Mutations in a nanobody designed against an ArsR family transcriptional regulator from Thermococcus

Target sequence: MKSIRVMKALEDGPKTIEEIAETTKLPKMEVRRYLLRFLEQGKIESYQKDGKLFWKIREKDEAEEEFKYI

Starting nanobody (VHH) sequence: DVQLVESGGGLVQPGGSLRLSCAASGRTFSTNSMGWFRQAPGKEREFVVAITSDGGTIDAVSLEGRFTISRDNAKNTVYLQINSLRPEDTAVYYCASDDTNYLHLLEHPHMYQYWGQGTLVTVSS

In silico complex, binder last:
Amino acid sequence: MKSIRVMKALEDGPKTIEEIAETTKLPKMEVRRYLLRFLEQGKIESYQKDGKLFWKIREKDEAEEEFKYI
Amino acid sequence: DVQLVESGGGLVQPGGSLRLSCAASGRTFSTNSMGWFRQAPGKEREFVVAITSDGGTIDAVSLEGRFTISRDNAKNTVYLQINSLRPEDTAVYYCASDDTNYLHLLEHPHMYQYWGQGTLVTVSS
Repeated sequence: MKSIRVMKALEDGPKTIEEIAETTKLPKMEVRRYLLRFLEQGKIESYQKDGKLFWKIREKDEAEEEFKYI
Repeated sequence: DVQLVESGGGLVQPGGSLRLSCAASGRTFSTNSMGWFRQAPGKEREFVVAITSDGGTIDAVSLEGRFTISRDNAKNTVYLQINSLRPEDTAVYYCASDDTNYLHLLEHPHMYQYWGQGTLVTVSS
């Protein structure tokens, strides 16, 4: 249930861990554990913008999709 | 928000030494952990060394103790001392900051909320 709240917080766009913690009402360290698990599973990715780390839902690579059908 | 600016990069000879600086602005520097990472062209970002707010340190074992971190809370600055420079040390070096103080978590780049733009270190051949 808590992991679903973290994933849902990312559905409307990329967020910092502080924004996710605020949206989910979860402690930042607990949010980190979910984010690292989702990252390891390939469900999300991170990137840097303006000196901050952002998290987003991973979109399937078009080349990956094309290769899968071959 | 925390802003981080690295400096001190440049061209150095193999076997030389270099000290990088990372100046922090914004929120309280003295309560944050600081880390150094590096990224060579075409490679993933690699952990170098980190220091907690209370002075605990952890470094990458593969770097054989050639990299030493220190902090100066009065100047809101963290330093990376690089000794016995090798051509494979050529990379962009990044400073990072986060408010966690769990030492082993600081090896992971995804634990750091704030990042600098990087400073290039080139070890000539």

The site spans helical target residues, including Glu18, Lys28, Met29, Arg32 and Leu36, and strand residues Ser46, Gln48, Lys52, Leu53 and Trp55. The nanobody meets it mainly through CDR3, with some framework contacts. All structures and effects on binding described here are computed, and none has been measured. Numbering is sequential along each chain and follows no antibody scheme. Every mutation is in the nanobody, and each mutant is compared with the working design, the best so far.

Thr100→Val/Leu105→Arg leaves the ranking about the same. In CDR3, Thr100 only grazes target Met29 and Arg32, whereas valine rests against Met29. Arginine at 105 gives up most of the leucine's contact with that methionine, so the changes may offset each other.

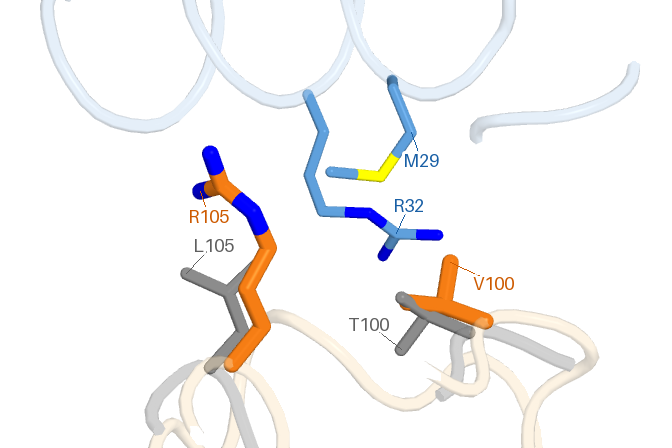
Thr100→Val/Leu105→Arg near Met29 and Arg32, with old side chains gray, new ones orange and target residues blue. Each close-up shows one of several predicted models, with close polar atoms joined by dashes; only those that persist from model to model count as bonds in the text.

Gln113→Val/Tyr114→Thr ranks far worse. In CDR3, Gln113 lies against target Glu18, hydrogen-bonds to Lys28 and pairs its backbone with Leu53, while Tyr114 leans on target Lys52. The mutant cannot be placed reliably, and the two effects cannot be separated.

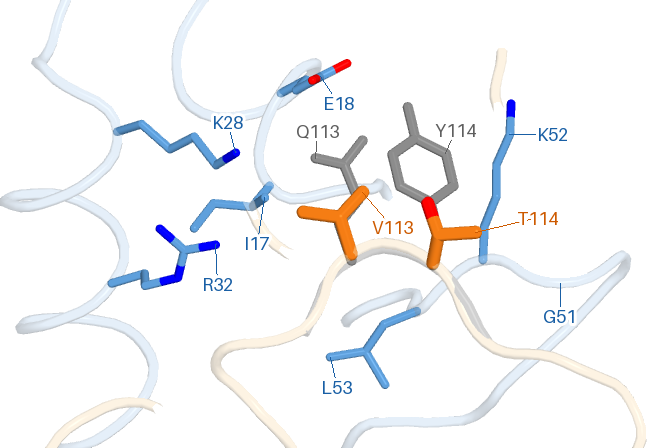
Gln113→Val/Tyr114→Thr, overlaid on the earlier pose, with target residues including Glu18, Lys28, Lys52 and Leu53.

Asn32→Tyr makes no appreciable difference to the ranking. Neither side chain at this CDR1 position keeps steady contact with the target.

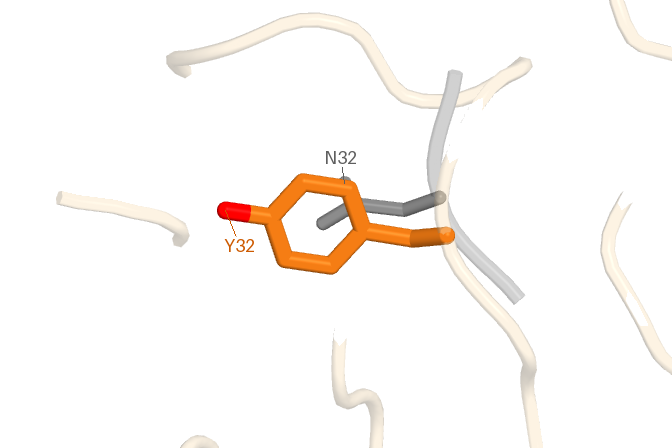
Asn32→Tyr, with no target residue near enough to show.

Tyr114→Val is predicted to destabilize the complex, and the pose becomes uncertain. An aromatic ring can cover the aliphatic stem of target Lys52, which a short, branched valine probably does less well.

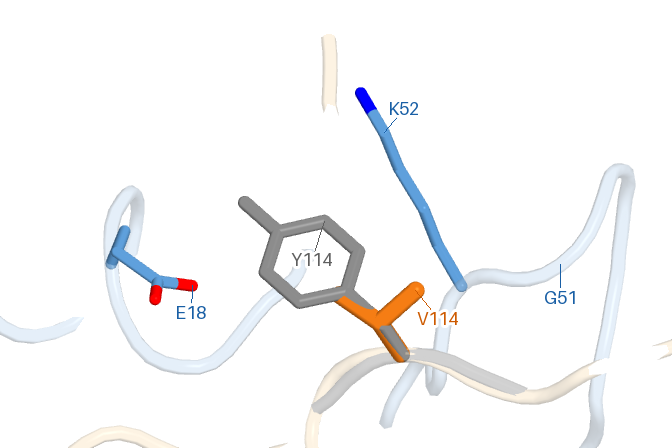
Tyr114→Val with target Glu18, Gly51 and Lys52.

Tyr112→Val ranks worse, with no dependable pose. This CDR3 tyrosine only brushes target Leu53, so direct contacts hardly explain the loss. It may help hold the loop in shape.

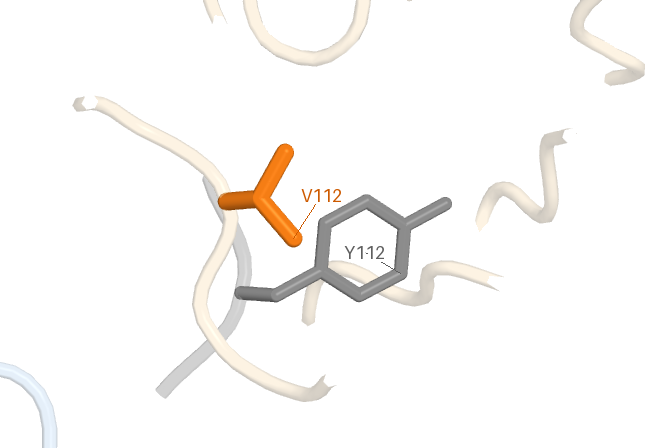
Tyr112→Val, with no target residue close enough to draw.

Asp98→Gln/Tyr114→Asp is predicted to destabilize the complex greatly. Asp98, in CDR3, forms salt bridges with target Lys28 and Arg32 that neutral glutamine cannot make, and the ring beside Lys52 is removed too. The pose is unresolved, and either change could be responsible.

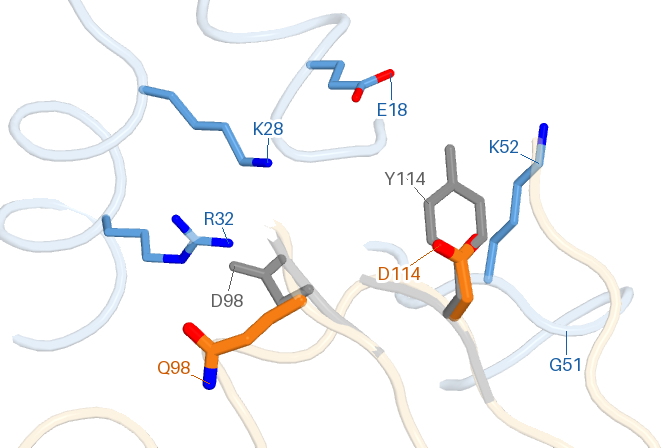
Asp98→Gln/Tyr114→Asp, overlaid on the earlier pose, with target Glu18, Lys28, Arg32, Gly51 and Lys52.

His110→Tyr is predicted to stabilize the complex. The CDR3 histidine sits against target Leu39 and Trp55 and hydrogen-bonds to Ser46. Tyrosine loses that bond but keeps the nonpolar contacts and reaches Leu36, suggesting that hydrophobic coverage matters more here. This mutant becomes the working design.

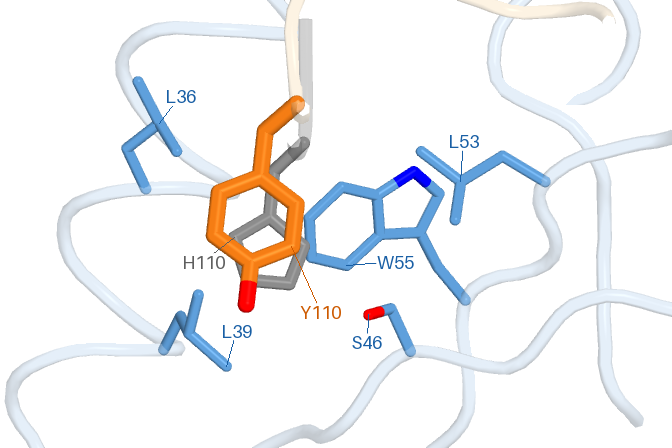
His110→Tyr among target Leu36, Leu39, Ser46, Leu53 and Trp55.

Tyr102→Phe/Tyr114→Gly ranks far worse and yields no reliable pose. Tyr102, in CDR3, lies against target Met29, and phenylalanine retains its ring. Glycine removes a side chain that now hydrogen-bonds to target Glu18 as well as covering Lys52. Given the Tyr114→Val result, glycine is the likelier cause, although this is not isolated.

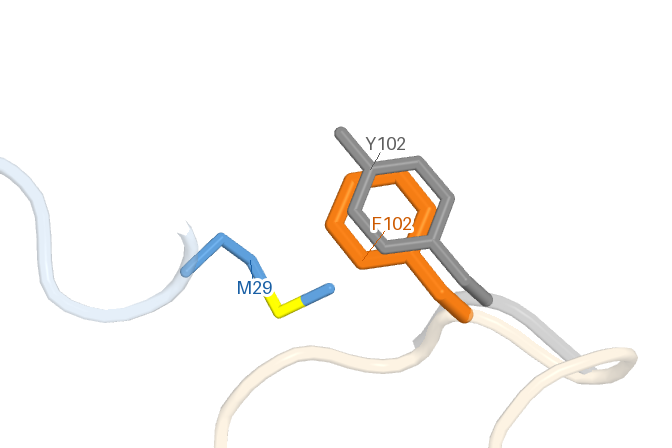
Tyr102→Phe, overlaid on the earlier pose, beside target Met29.

With Tyr110→Ser, a large destabilization of the complex is predicted. Serine still meets target Trp55 but loses Leu36 and Leu39, and nanobody Leu105 loses its snug contact with Met29. Framework Arg45 gains a hydrogen bond to target Gln48, and CDR3 Asp99 a salt bridge with Arg32, but these apparently cannot make up for a small polar residue on the hydrophobic patch.

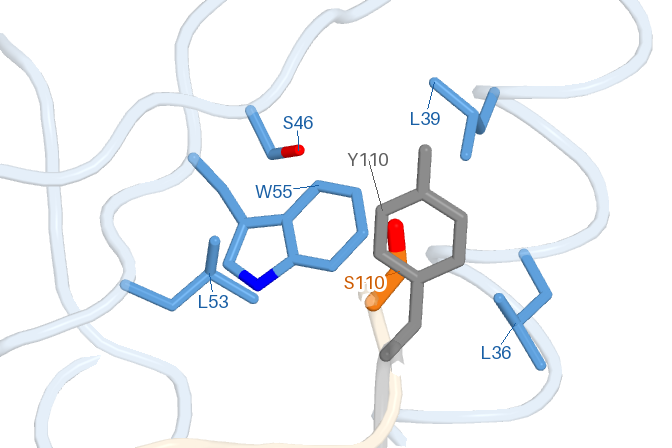
Tyr110→Ser with target Leu36, Leu39, Ser46, Leu53 and Trp55.

Pro109→Glu/Tyr110→Val ranks better. Pro109 has no steady target contact, and glutamate only skims target Ser46 and Leu53. Valine gives up Leu39 but nestles against Arg32, Leu35, Leu36 and Trp55, and its backbone hydrogen-bonds to Arg32. Nanobody His108 now meets Leu36, Trp115 meets Leu53, and Arg45 bonds to Gln48, while the Asp98 salt bridge to Lys28 and the Met111 backbone bond to Arg32 are lost. A compact hydrophobe may seat well here, or removing proline may let the loop adjust. Neither mutation can be credited alone, and both are carried forward.

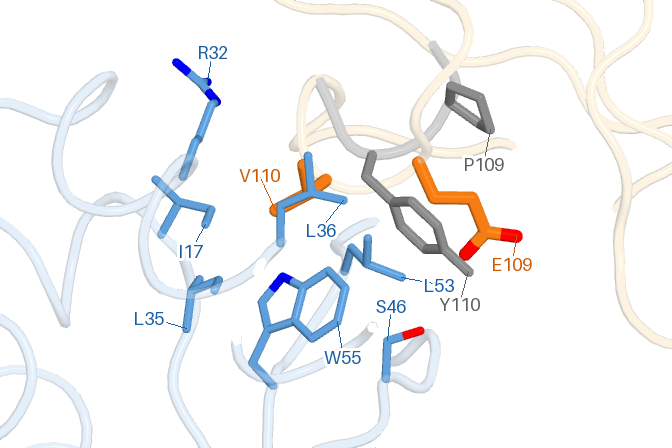
Pro109→Glu/Tyr110→Val with target residues including Arg32, Leu35, Leu36 and Trp55.

Met111→Glu is predicted to destabilize the complex. The CDR3 methionine lies along target Met29 and Arg32. Glutamate, despite its complementary charge, scarcely reaches Arg32, and nanobody Tyr102 also loses Met29. Nonpolar contact seems more useful here than charge.

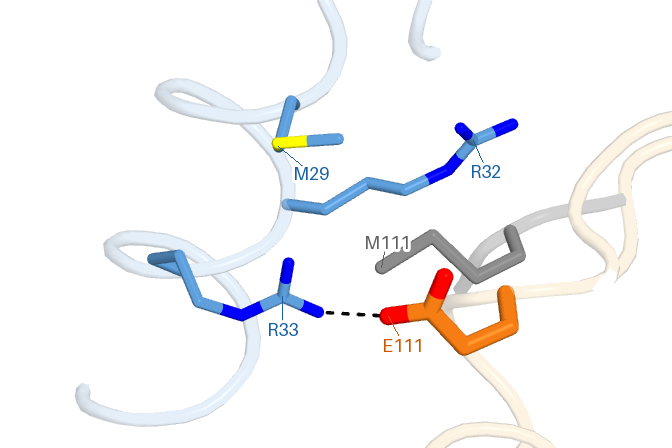
Met111→Glu near target Met29, Arg32 and Arg33.

Leu105→Ile ranks worse. The leucine by now only grazes target Met29, and isoleucine makes fuller contact, so the contacts do not explain the result.

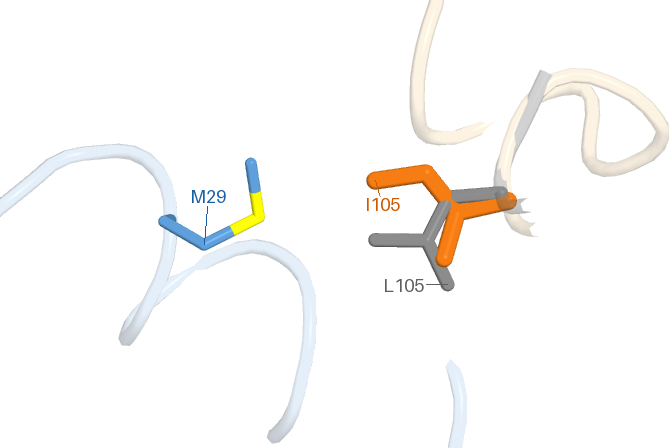
Leu105→Ile beside target Met29.

Met111→Phe also ranks worse. The ring keeps the contacts with target Met29 and Arg32, and nanobody Glu109 gains one with Trp55. No lost contact accounts for the decline, though a rigid ring may fit less comfortably than flexible methionine.

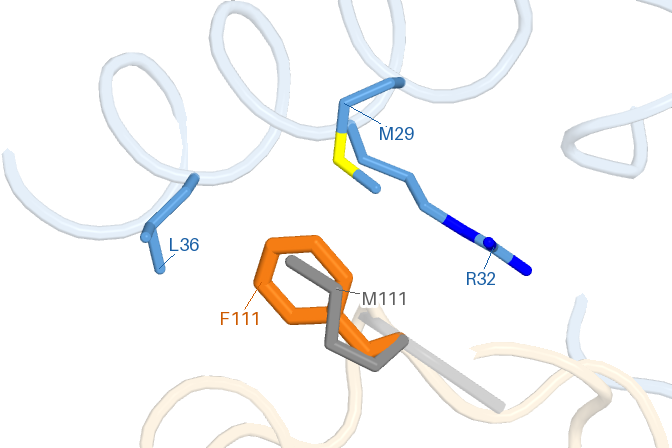
Met111→Phe with target Met29, Arg32 and Leu36.

For Met111→Val, the complex is predicted to be strongly destabilized, and the pose is uncertain. Valine may be too short to span target Met29 and Arg32. Together, the substitutions at 111 suggest a need for a long, flexible, nonpolar chain.

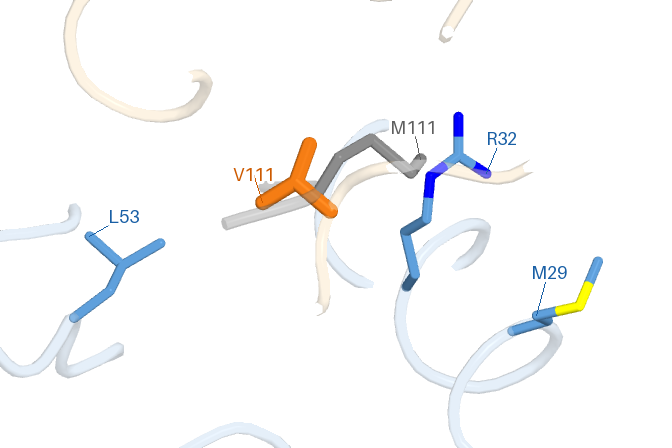
Met111→Val with target Met29, Arg32 and Leu53.

Val110→Ser/Gln113→Glu ranks far worse, and the nanobody adopts a different pose. Serine leaves the patch around target Leu35, Leu36 and Trp55 and only brushes Ile17, Glu18, Lys28 and Met29. Gln113 hydrogen-bonds to Glu18 and pairs with the Leu53 backbone, whereas glutamate ends up against Met29. Loss of the hydrophobic anchor and repulsion from Glu18 could both contribute.

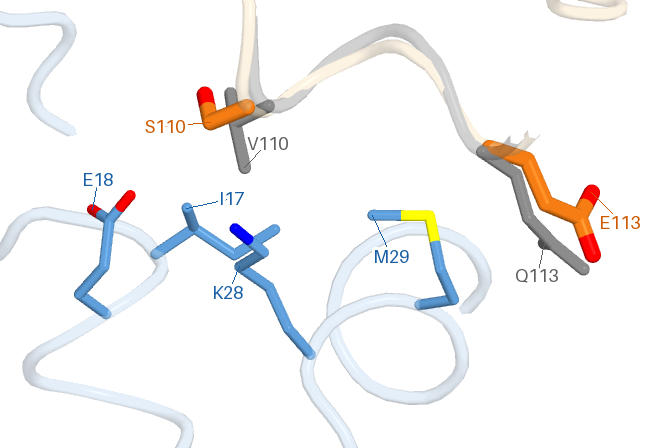
Val110→Ser/Gln113→Glu, with the earlier binder overlaid on the new pose, near target Ile17, Glu18, Lys28 and Met29.

Gln113→Gly is predicted to stabilize the complex. Glycine gives up the side-chain contacts with target Glu18 but preserves the backbone pairing with Leu53. Nanobody Tyr114 now hydrogen-bonds to Glu18, Asp98 regains its salt bridge with Lys28, and Asp99 gains one with Arg32, although the Val110 backbone bond to Arg32 is lost. Removing the side chain plausibly lets its neighbors settle closer. The mutation joins the working design.

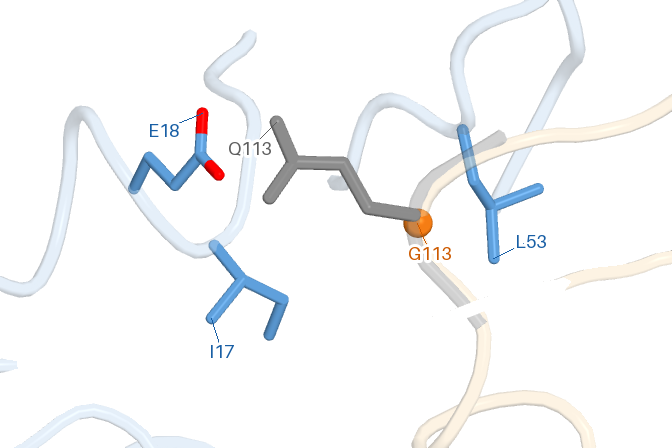
Gln113→Gly with target Ile17, Glu18 and Leu53.

Gly56→Ser leaves the ranking essentially unchanged and is not kept. This CDR2 position has no steady target contact with either residue.

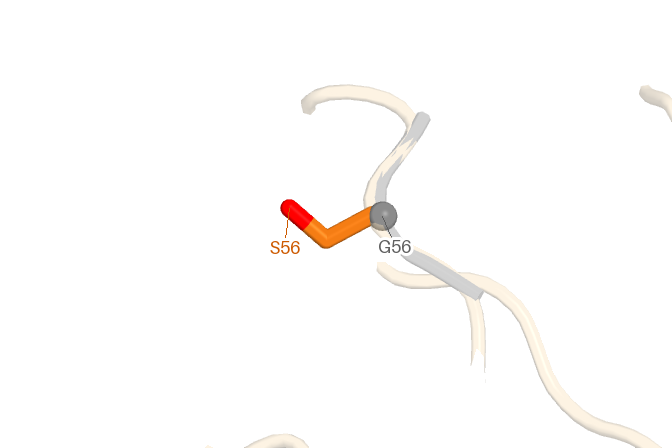
Gly56→Ser, with no target residue within drawing range.

The best design carries Pro109→Glu/His110→Val/Gln113→Gly relative to the start. It ranks far better than the starting nanobody, and its interface is predicted with confidence.

Final nanobody sequence: DVQLVESGGGLVQPGGSLRLSCAASGRTFSTNSMGWFRQAPGKEREFVVAITSDGGTIDAVSLEGRFTISRDNAKNTVYLQINSLRPEDTAVYYCASDDTNYLHLLEHEVMYGYWGQGTLVTVSS

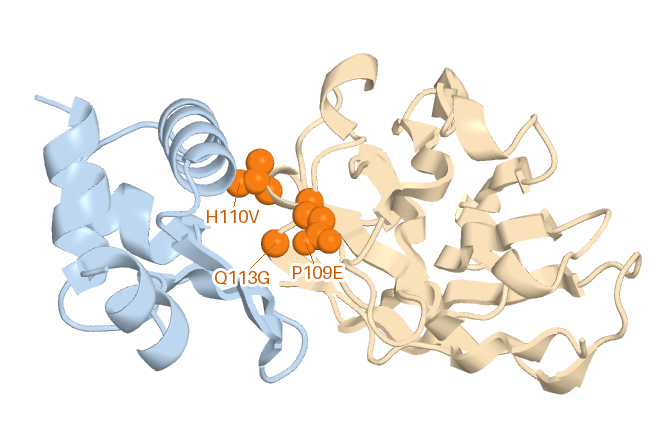
The whole final complex, with the target pale blue, the nanobody pale orange and side chains that differ from the start as orange spheres.

Against this target, the predictions favor a CDR3 that combines hydrophobic anchors with acidic and backbone contacts. Nanobody position 110 suits a hydrophobic side chain on the target's Leu36 and Trp55 patch, either tyrosine or, alongside Glu109, valine. Position 111 favors methionine across target Met29 and Arg32. Glycine at 113 keeps the backbone pairing with target Leu53, and tyrosine at 114 serves both Glu18 and Lys52. Nanobody Asp98 and Asp99 complement target Lys28 and Arg32, though neither is tested alone. Framework Asp1, Arg45, Trp115 and Gly116 complete the modelled interface along target Gln48, Gly51, Lys52 and Leu53.

The predictions disfavor serine at 110, glutamate, phenylalanine or valine at 111, isoleucine at 105, and smaller residues in place of Tyr114. Tyr112 also appears worth keeping despite its slight contact. The CDR1 and CDR2 mutations tested, both without steady target contact, offer no predicted gain.